# Minibinder edits against an Amycolatopsis sigma factor

The target was a sigma-70 family RNA polymerase sigma factor from an Amycolatopsis species.

Target sequence: MTTPAIPHPVLVRLRSSPSAASSGEAELRRVLAAVARHDEQAFTRLYAQVHRPVYGMAKAVLGDHHLAEDTTNDVLAEVWTTAAARYVPERGQVLAWLMTIARRRAIDRVRSVQAARDREQAYAQLCEQVLPEQRRSPEDDIERTQTTGQLRHALAGLPEQQRDPLLLAYLAGHTRSRIAVELGIPRGTVTTRITAALRALRDQLTDR

Starting binder: MEDFVEIIKSAKSEEEAKEKLLEIVKEAKEKGESPNDLFMLGLAYFILALDPDKEDDDEFSKKTNEIWDLVEKIVYN

Predicted complex (target, then binder):
Amino acid sequence: MTTPAIPHPVLVRLRSSPSAASSGEAELRRVLAAVARHDEQAFTRLYAQVHRPVYGMAKAVLGDHHLAEDTTNDVLAEVWTTAAARYVPERGQVLAWLMTIARRRAIDRVRSVQAARDREQAYAQLCEQVLPEQRRSPEDDIERTQTTGQLRHALAGLPEQQRDPLLLAYLAGHTRSRIAVELGIPRGTVTTRITAALRALRDQLTDR
Amino acid sequence: MEDFVEIIKSAKSEEEAKEKLLEIVKEAKEKGESPNDLFMLGLAYFILALDPDKEDDDEFSKKTNEIWDLVEKIVYN
């Protein structure tokens, strides 16, 4: 039985590593069971044995050393908090099971980084476009959507205290609680400012 | 495009309003409007449709992200 069900090139390379392949399955299972009972010495032993193969998987997916280290730490934190208690031998050998978790988290992190970059780019472009510079003639904006031109003008006219919470909610995707922490204001104030911004903008979009 | 507000307000349900937003964003993309302009249409929908006083923090964030995700799929497909 060669394990053709795990054909990922990174997994094959990691499996051929002497440190990953020679860790002793019975020992890994005992250590993992102790980690499930929150034995800190067992966690240190597990970390020492699996950190390199977990990092190697993450690095192969992510390419970036810092993201790979963050992902490795996330995998081992998940093992400590929840995943060790869920391991059963039917899931396969311990290291193979860990590589499944590492791959999942690395892929999720690729998607999260891309989404955050897209929102940051949209936010930066919007902020650049709403600065109070002279705008083009209304005729030049009609075909690109009169609504977006009206919205840019209205946003430029909002007090910063109303505009910033609104943009963080929509463009950055932050909860009102997170916005409150970021801006150093009470959550109720965040709600009030967003509501005021929405009302002012709604009035301008519907008032012709 | 003065019709955006009227088109969105004519919807009889939230699901229909989202479908209309999708159609407007698709047409704008086909006409060559920039990704930023397409996300601005999502912001316009957000302004018309959401009430922060009616939603708890998790539900408000969920609806906000649903609007963003709808537009994002069109922008990058």

All structures and binding effects here came from computer prediction, not laboratory measurement.

## Trial 1: Thr64Val, Tyr76Phe

In the binder's fourth helix, Thr64 grazed target Ala169 and Tyr170, while Tyr76 lay against target Asp118. With these edits, the binder was predicted to hold the target more firmly, and this variant became the parent.

Val64 packed against target Tyr170, and Phe76 made no lasting contact. Replacing threonine's hydroxyl with a methyl plausibly suited the aromatic neighbor, although neither edit was tested alone.

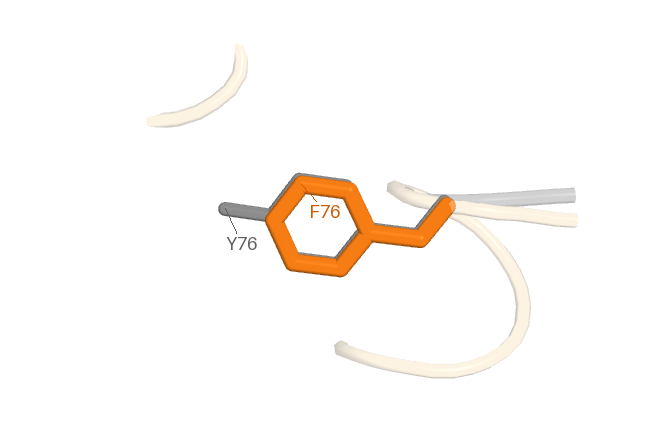
Tyr76Phe, with no target residue near enough to draw; close-ups show old side chains gray, new ones orange and target residues blue. Dashes in these pictures mark polar contacts in a single prediction; some don't hold up in repeat predictions, and the text doesn't count them.

## Trial 2: Glu33Leu, Asn36Asp, Ile47Leu, Ser61Thr

Binder Glu33 formed a loop salt bridge to target Arg144, and Asn36 brushed Arg152. In helix 3, binder Ile47 nestled among target Leu151, Leu198, Leu201, Arg202 and Leu205, while in helix 4, Ser61 touched Thr175 and hydrogen-bonded to Gly173's backbone. This form was predicted to grip far less tightly.

The binder shifted, losing the salt bridge and the Ser61 hydrogen bond. Leu47 no longer packed on target Leu151 or Leu205, suggesting that branching position mattered, though the polar losses could also have contributed.

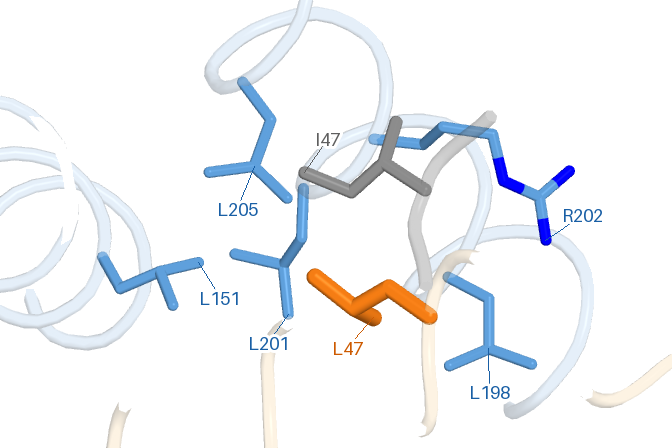
Ile47Leu with target Leu151, Leu198, Leu201, Arg202 and Leu205.

## Trial 3: Phe39Tyr, Ile47Asp, Pro52Tyr, Asp57Tyr

Binder Phe39 made a backbone hydrogen bond with target Tyr170, and Ile47 occupied the leucine cluster. Binder Pro52 rested on target Ile194, Thr195 and Leu198, and Asp57 paired with Arg176 and Arg187. Here's the deal with this variant: predicted binding was far worse.

No reliable pose emerged. Burying aspartate among leucines was a likely problem, but any of the edits could have contributed.

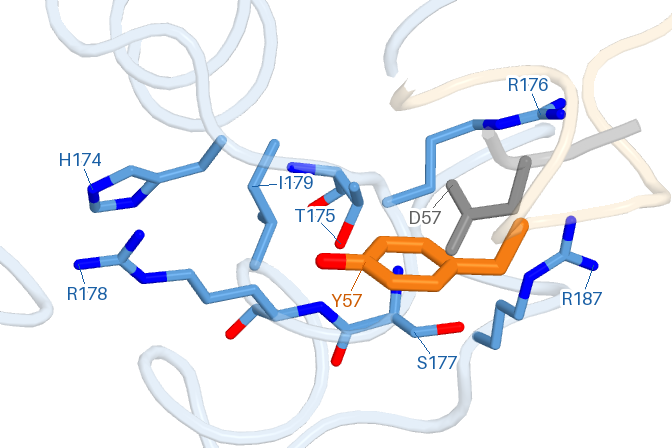
Asp57Tyr overlaid on the parent's pose, near target Thr175, Arg176, Ser177 and Arg187.

## Trial 4: Ala44Thr, Trp68Val

Binder Ala44, in helix 3, skimmed target Thr147, Leu151 and Leu205. Binder Trp68, in helix 4, covered target Tyr170 and Leu171. Side by side, computed binding gave the parent a large advantage.

Thr44 met target Thr147, and Val68 touched Arg119 and Tyr170 but not Leu171. The binder moved, pulling its Ile47 off target Leu151 and Leu198. Crowding at position 44 or losing tryptophan's broad face might have been responsible.

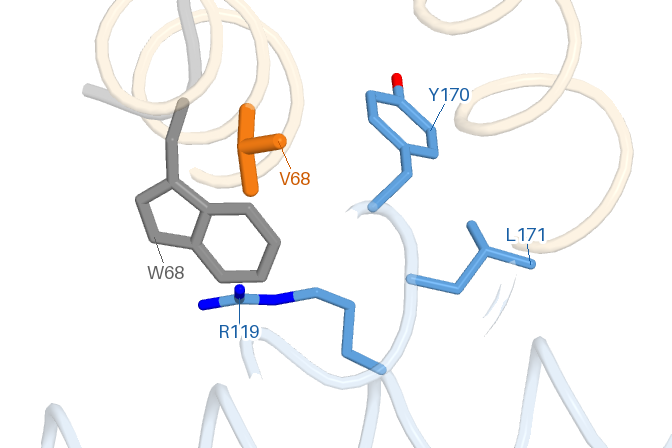
Trp68Val with target Arg119, Tyr170 and Leu171.

## Trial 5: Gly32Leu, Ala44Ser, Asp53Tyr, Asp58Asn

These binder residues made only glancing contacts: Gly32 with target Arg144, Ala44 with Thr147, Leu151 and Leu205, Asp53 with Thr191 and Thr195, and Asp58 with Thr175. With these edits, the modelled hold was much weaker.

The variant could not be placed confidently, and the old contacts offered little explanation. Losing a loop glycine or putting a hydroxyl near target leucines may have hurt.

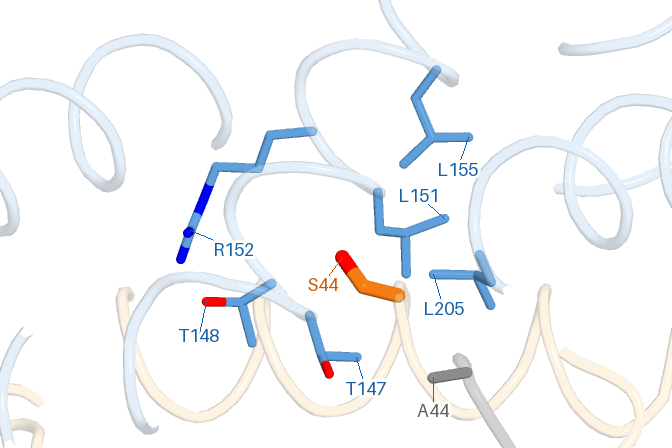
Ala44Ser overlaid on the parent's pose, near target Thr147, Leu151 and Leu205.

## Trial 6: Glu33Asn, Asp37Gln, Leu43Lys, Leu48Phe

Binder Glu33 and Asp37 formed salt bridges with target Arg144 and Arg152, respectively. In helix 3, binder Leu43 packed against target Leu151 and Tyr170, while Leu48 grazed Arg202 and Thr206. This form's predicted grip was far looser.

There was no trustworthy pose. Removing acids and adding lysine probably suited this arginine-rich surface poorly, especially with the lysine at a hydrophobic contact.

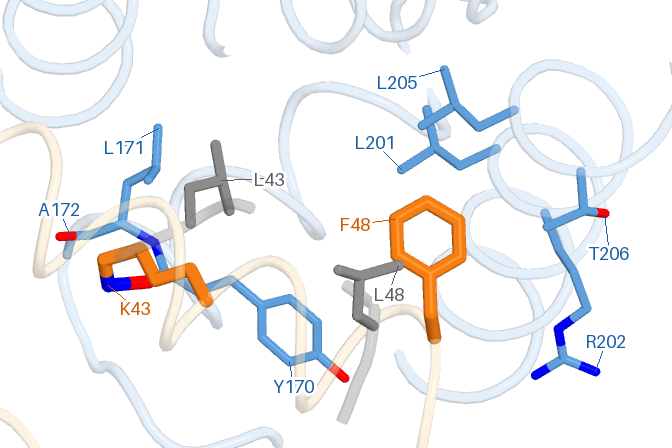
Leu43Lys and Leu48Phe with target Tyr170, Leu171, Arg202 and Leu205.

## Trial 7: Met1Gln, Ile47Met

Binder Met1 had no stable contact in the parent, whereas Ile47 sat in the target's leucine cluster. This variant was expected to bind far worse.

The pose moved. Gln1 stayed clear of the target, and Met47 lost target Leu151. That pointed toward position 47, where flexible methionine probably fitted less well than compact, beta-branched isoleucine.

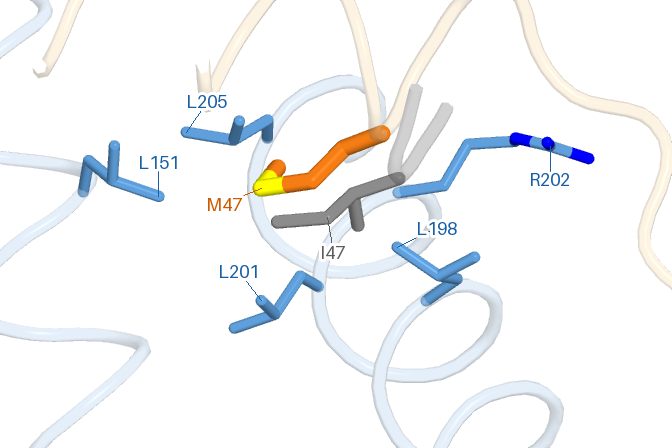
Ile47Met with target Leu151, Leu198, Leu201, Arg202 and Leu205.

## Trial 8: Lys9Ser, Asn36Glu, Met40Leu, Glu55Asp

Binder Lys9 brushed target Thr206, and Asn36 brushed Arg152. Binder Met40, in helix 3, contacted target Thr148, Leu151, Arg152 and Leu155, while Glu55 had a backbone hydrogen bond with Arg176. Head to head, the prediction favored the parent.

In a shifted pose, Glu36 formed salt bridges with target Lys59 and Arg152, and Leu40 traded Leu155 for Ala60. Asp55 kept its bond and Ser9 touched nothing steadily. The new contacts did not explain the decline.

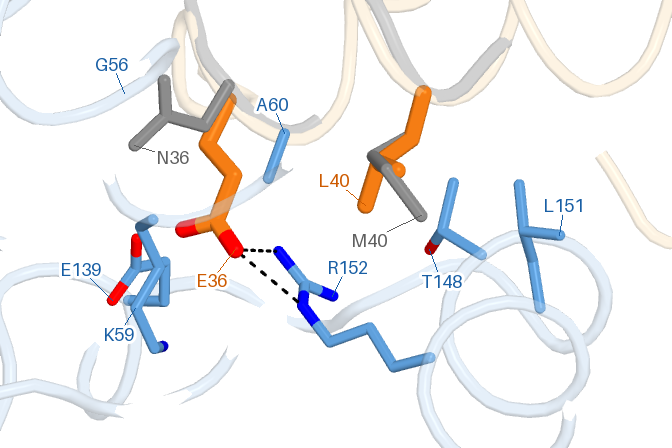
Asn36Glu and Met40Leu with target Lys59, Ala60, Leu151 and Arg152.

## Trial 9: Met40Leu, Phe60Thr

Binder Met40 lay against target Thr148, Leu151, Arg152 and Leu155, and Phe60, in helix 4, leaned on Arg176. With these edits, the binder was predicted to hold about as firmly, so the parent stayed.

Leu40 again missed target Leu155, while Thr60 met Tyr170. As the binder moved, backbone bonds to target Tyr170 from its Phe39 and Leu43 gave way to one from Trp68. Gains and losses may have cancelled.

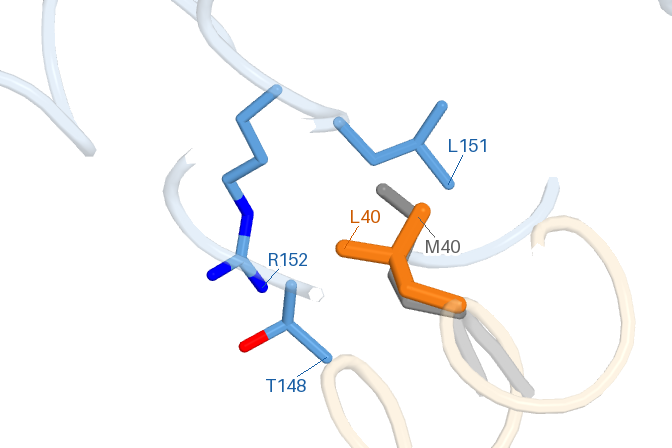
Met40Leu with target Thr148, Leu151 and Arg152.

## Trial 10: Met1Gln, Leu43Gln, Phe46Leu, Leu50Asp

Binder Met1 had no steady partner. Binder Leu43 packed on target Leu151 and Tyr170, Phe46 on Leu166, Tyr170 and Leu198, and loop residue Leu50 made a backbone hydrogen bond with Arg202. This form was computed to grip much less tightly.

No dependable pose resulted. As in trial 6, a polar replacement for binder Leu43 was a reasonable suspect, though not an isolated one.

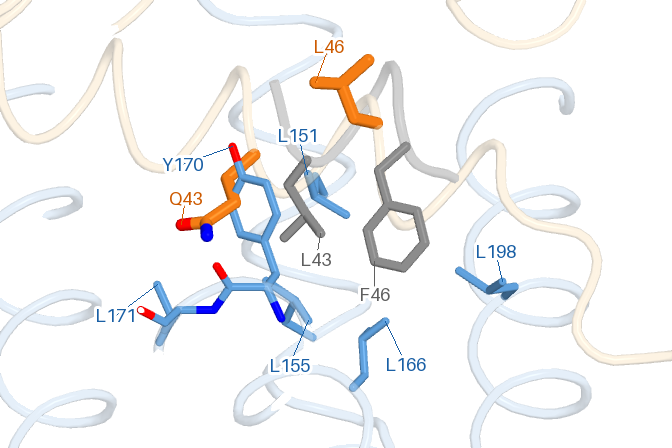
Leu43Gln and Phe46Leu overlaid on the parent's pose, near target Leu151, Leu166, Tyr170 and Leu198.

## Trial 11: Phe46Leu, Asp57Trp

Binder Phe46 contacted target Leu166, Tyr170 and Leu198. Early in helix 4, binder Asp57 formed salt bridges with target Arg176 and Arg187 and hydrogen-bonded to Ser177. Here's the deal with this variant: predicted binding improved, making it the new parent.

The binder repositioned, with Leu46 retaining target Tyr170 and Trp57 lying against Arg176 and Ile194. Tryptophan's broad ring may have compensated for the polar network, and the smaller leucine may have permitted the move. Phe46Leu and an aromatic at 57 had each appeared in much poorer variants, so context evidently mattered.

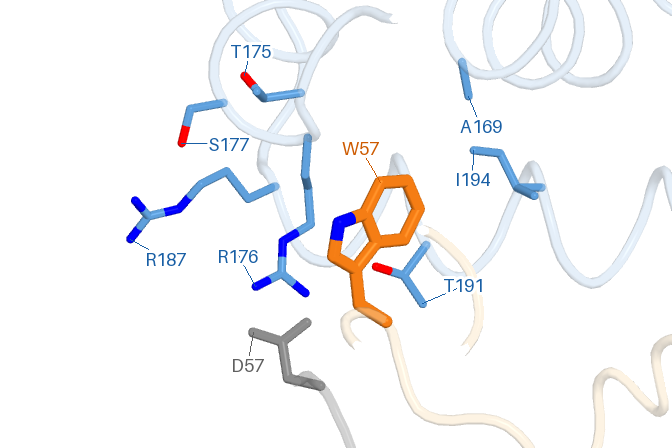
Asp57Trp with target Thr175, Arg176, Arg187 and Ile194.

## Trial 12: Asp37Gln, Phe60Tyr

Binder Asp37, in helix 3, bridged target Arg144 and Arg152, and Phe60 now rested on Ile194 and Leu198. In the computed comparison, the parent won by a wide margin.

Gln37 merely grazed target Thr148, and Tyr60 only skimmed Leu166, Ile194 and Leu198. Binder Ile47 also lost target Leu151. Glutamine may have been too long, or tyrosine's hydroxyl unwelcome in a hydrophobic patch.

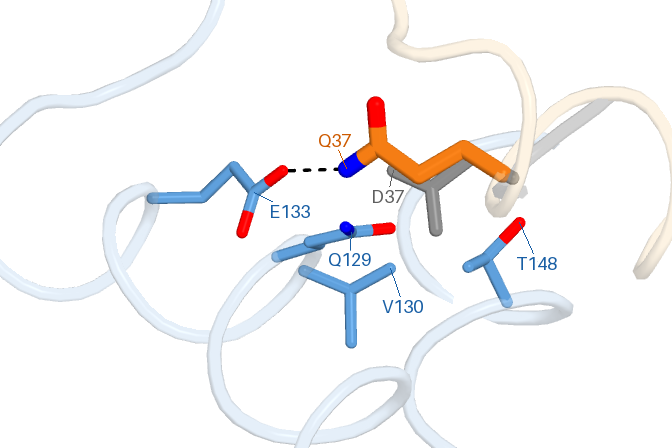
Asp37Gln with target Gln129, Val130, Glu133 and Thr148.

## Trial 13: Glu2Ser, Ala28Glu, Asp37Asn, Glu55Leu

Binder Glu2, Ala28 in helix 2 and loop residue Glu55 lacked steady contacts, while Asp37 paired with target Arg144 and Arg152. With these edits, the modelled hold was firmer, and all were carried forward.

Ser2 brushed target Gln146, Glu28 met Thr145, and Leu55 packed on Thr195 and Leu198. Asn37 touched target Thr148 and hydrogen-bonded to Arg152, so charge there appeared dispensable. Leu55's added hydrophobic contact plausibly helped, but the credit could not be divided.

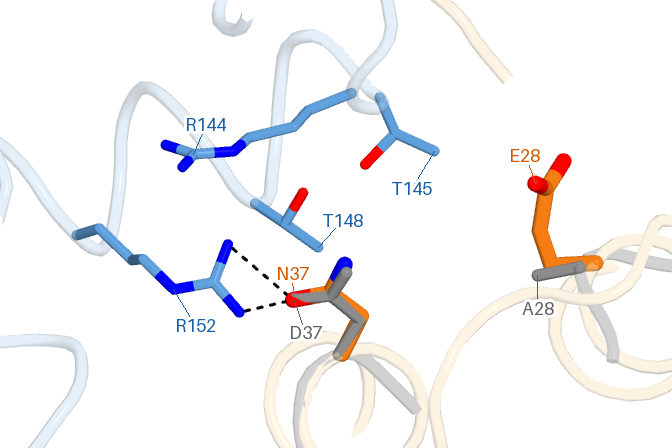
Asp37Asn and Ala28Glu with target Arg144, Thr145, Thr148 and Arg152.

## Trial 14: Glu28Ser, Asn36Asp, Pro52Val, Asn65Ser

Binder Glu28 touched target Thr145, Asn36 touched Gln129, Pro52 lay against Arg199, and Asn65 hydrogen-bonded to Arg119. This form was predicted to grip about as tightly and was not adopted.

Ser28 and Ser65 lost their partners. Asp36 gained a salt bridge to target Arg152, and Val52 packed on Leu198 and Arg199, perhaps offsetting those losses.

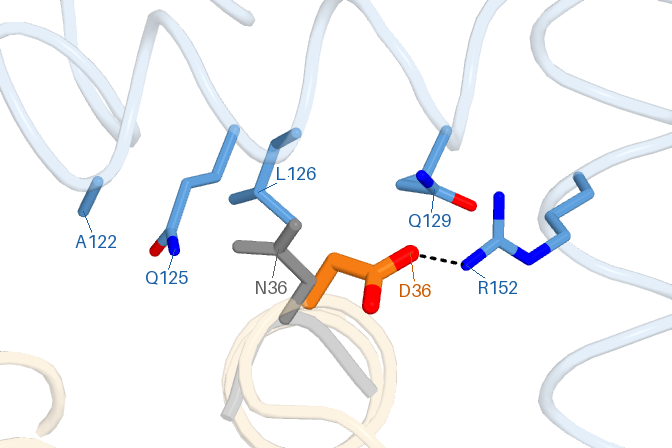
Asn36Asp with target Leu126, Gln129 and Arg152.

## Trial 15: Pro52Ser, Val64Tyr

Binder Pro52 rested on target Arg199, and Val64 on Tyr170. This variant was expected to bind much worse.

Ser52 only grazed target Thr195, while Tyr64 packed on Ala169 and Tyr170. Binder Leu55, Trp57 and Phe60 lost target Leu198, Thr175 and Ala169, respectively. Serine may have loosened the loop, or bulky tyrosine may have propped helix 4 away.

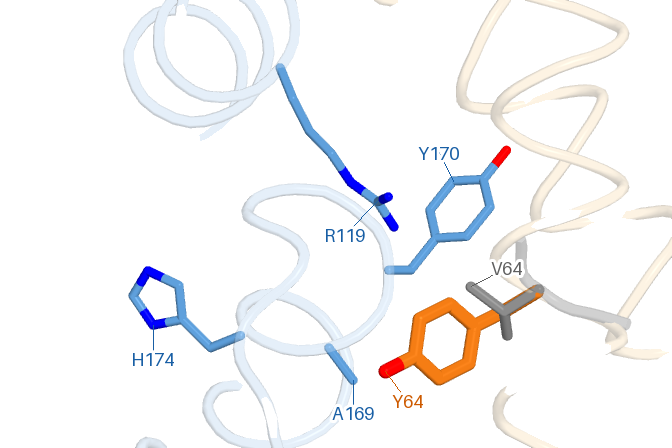
Val64Tyr with target Arg119, Ala169, Tyr170 and His174.

## Trial 16: Lys9Gln, Glu28Gln

Binder Lys9, in helix 1, skimmed target Thr206, and Glu28 touched Thr145. Against the parent, predicted binding was roughly a tie, and the parent remained.

Gln9 still skimmed target Thr206, while Gln28 made no lasting contact. Together with trial 14, this suggested that the Thr145 contact contributed little.

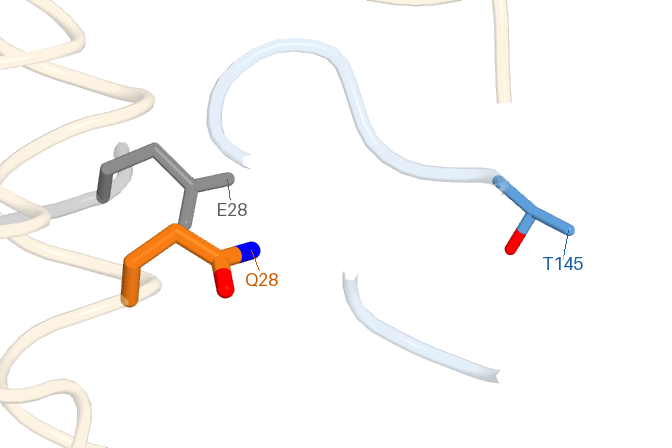
Glu28Gln with target Thr145.

## Trial 17: Val5Ala, Ile47Met

Binder Val5, in helix 1, brushed target Leu205 and Thr206, while Ile47 packed against Leu151, Leu201, Arg202 and Leu205. With these edits, the predicted hold was far weaker.

Ala5 lost contact, and Met47 kept target Leu201 and Leu205 but not Leu151 or Arg202. The echo of trial 7 supported a preference for isoleucine's shape.

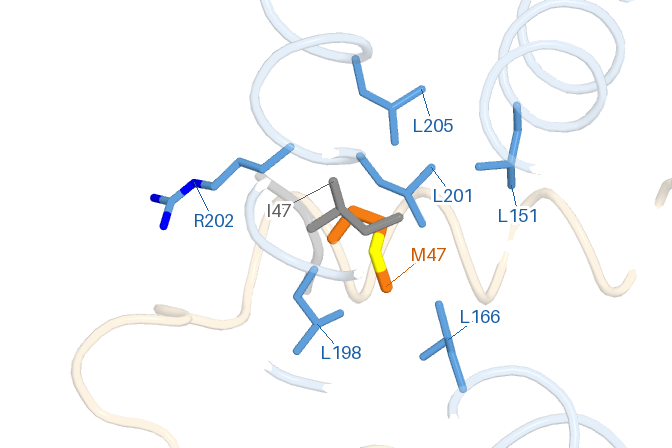
Ile47Met with target Leu151, Leu201, Arg202 and Leu205.

## The resulting design and what the target wants

The best design came from trial 13, with a confidently modelled interface and far better predicted binding than the start. It carried Glu2Ser, Ala28Glu, Asp37Asn, Phe46Leu, Glu55Leu, Asp57Trp, Thr64Val and Tyr76Phe.

Final binder: MSDFVEIIKSAKSEEEAKEKLLEIVKEEKEKGESPNNLFMLGLAYLILALDPDKLDWDEFSKKVNEIWDLVEKIVFN

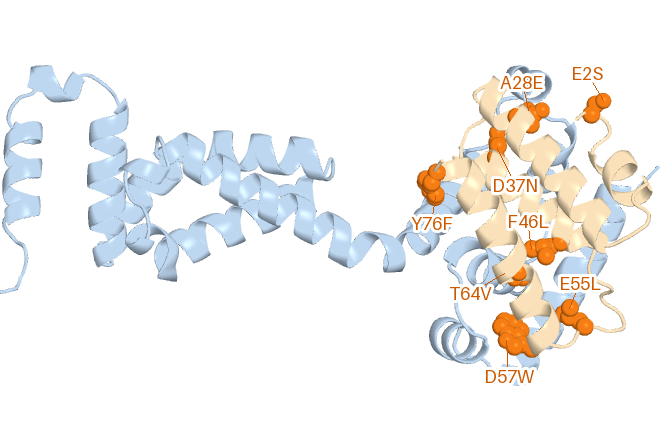
The final complex, with the target pale blue, the binder pale orange and side chains differing from the start as orange spheres.

The predictions favored a hydrophobic face on binder helix 3, with Met40, Leu43 and Ile47 gathered around target Leu151. Position 40 accepted leucine in one pairing, but every variant replacing Leu43 or Ile47 fared far worse.

They also favored covering target Tyr170 with binder Leu46, a compact Val64 and a broad Trp68. Binder Leu55, Trp57 and Phe60 extended the nonpolar contact over target Ile194 and Leu198. At the edges, the models favored a short polar residue at binder 37, facing target Arg152, and proline or valine at 52, while positions 9 and 28 were forgiving.

Although edits were always combined, the predictions argued against polar side chains at binder 43, anything tried in place of Ile47, hydroxyls at 44, glutamine at 37 and tyrosine at 60 or 64. Above all, they favored well-fitted hydrophobic packing, even at the cost of salt bridges.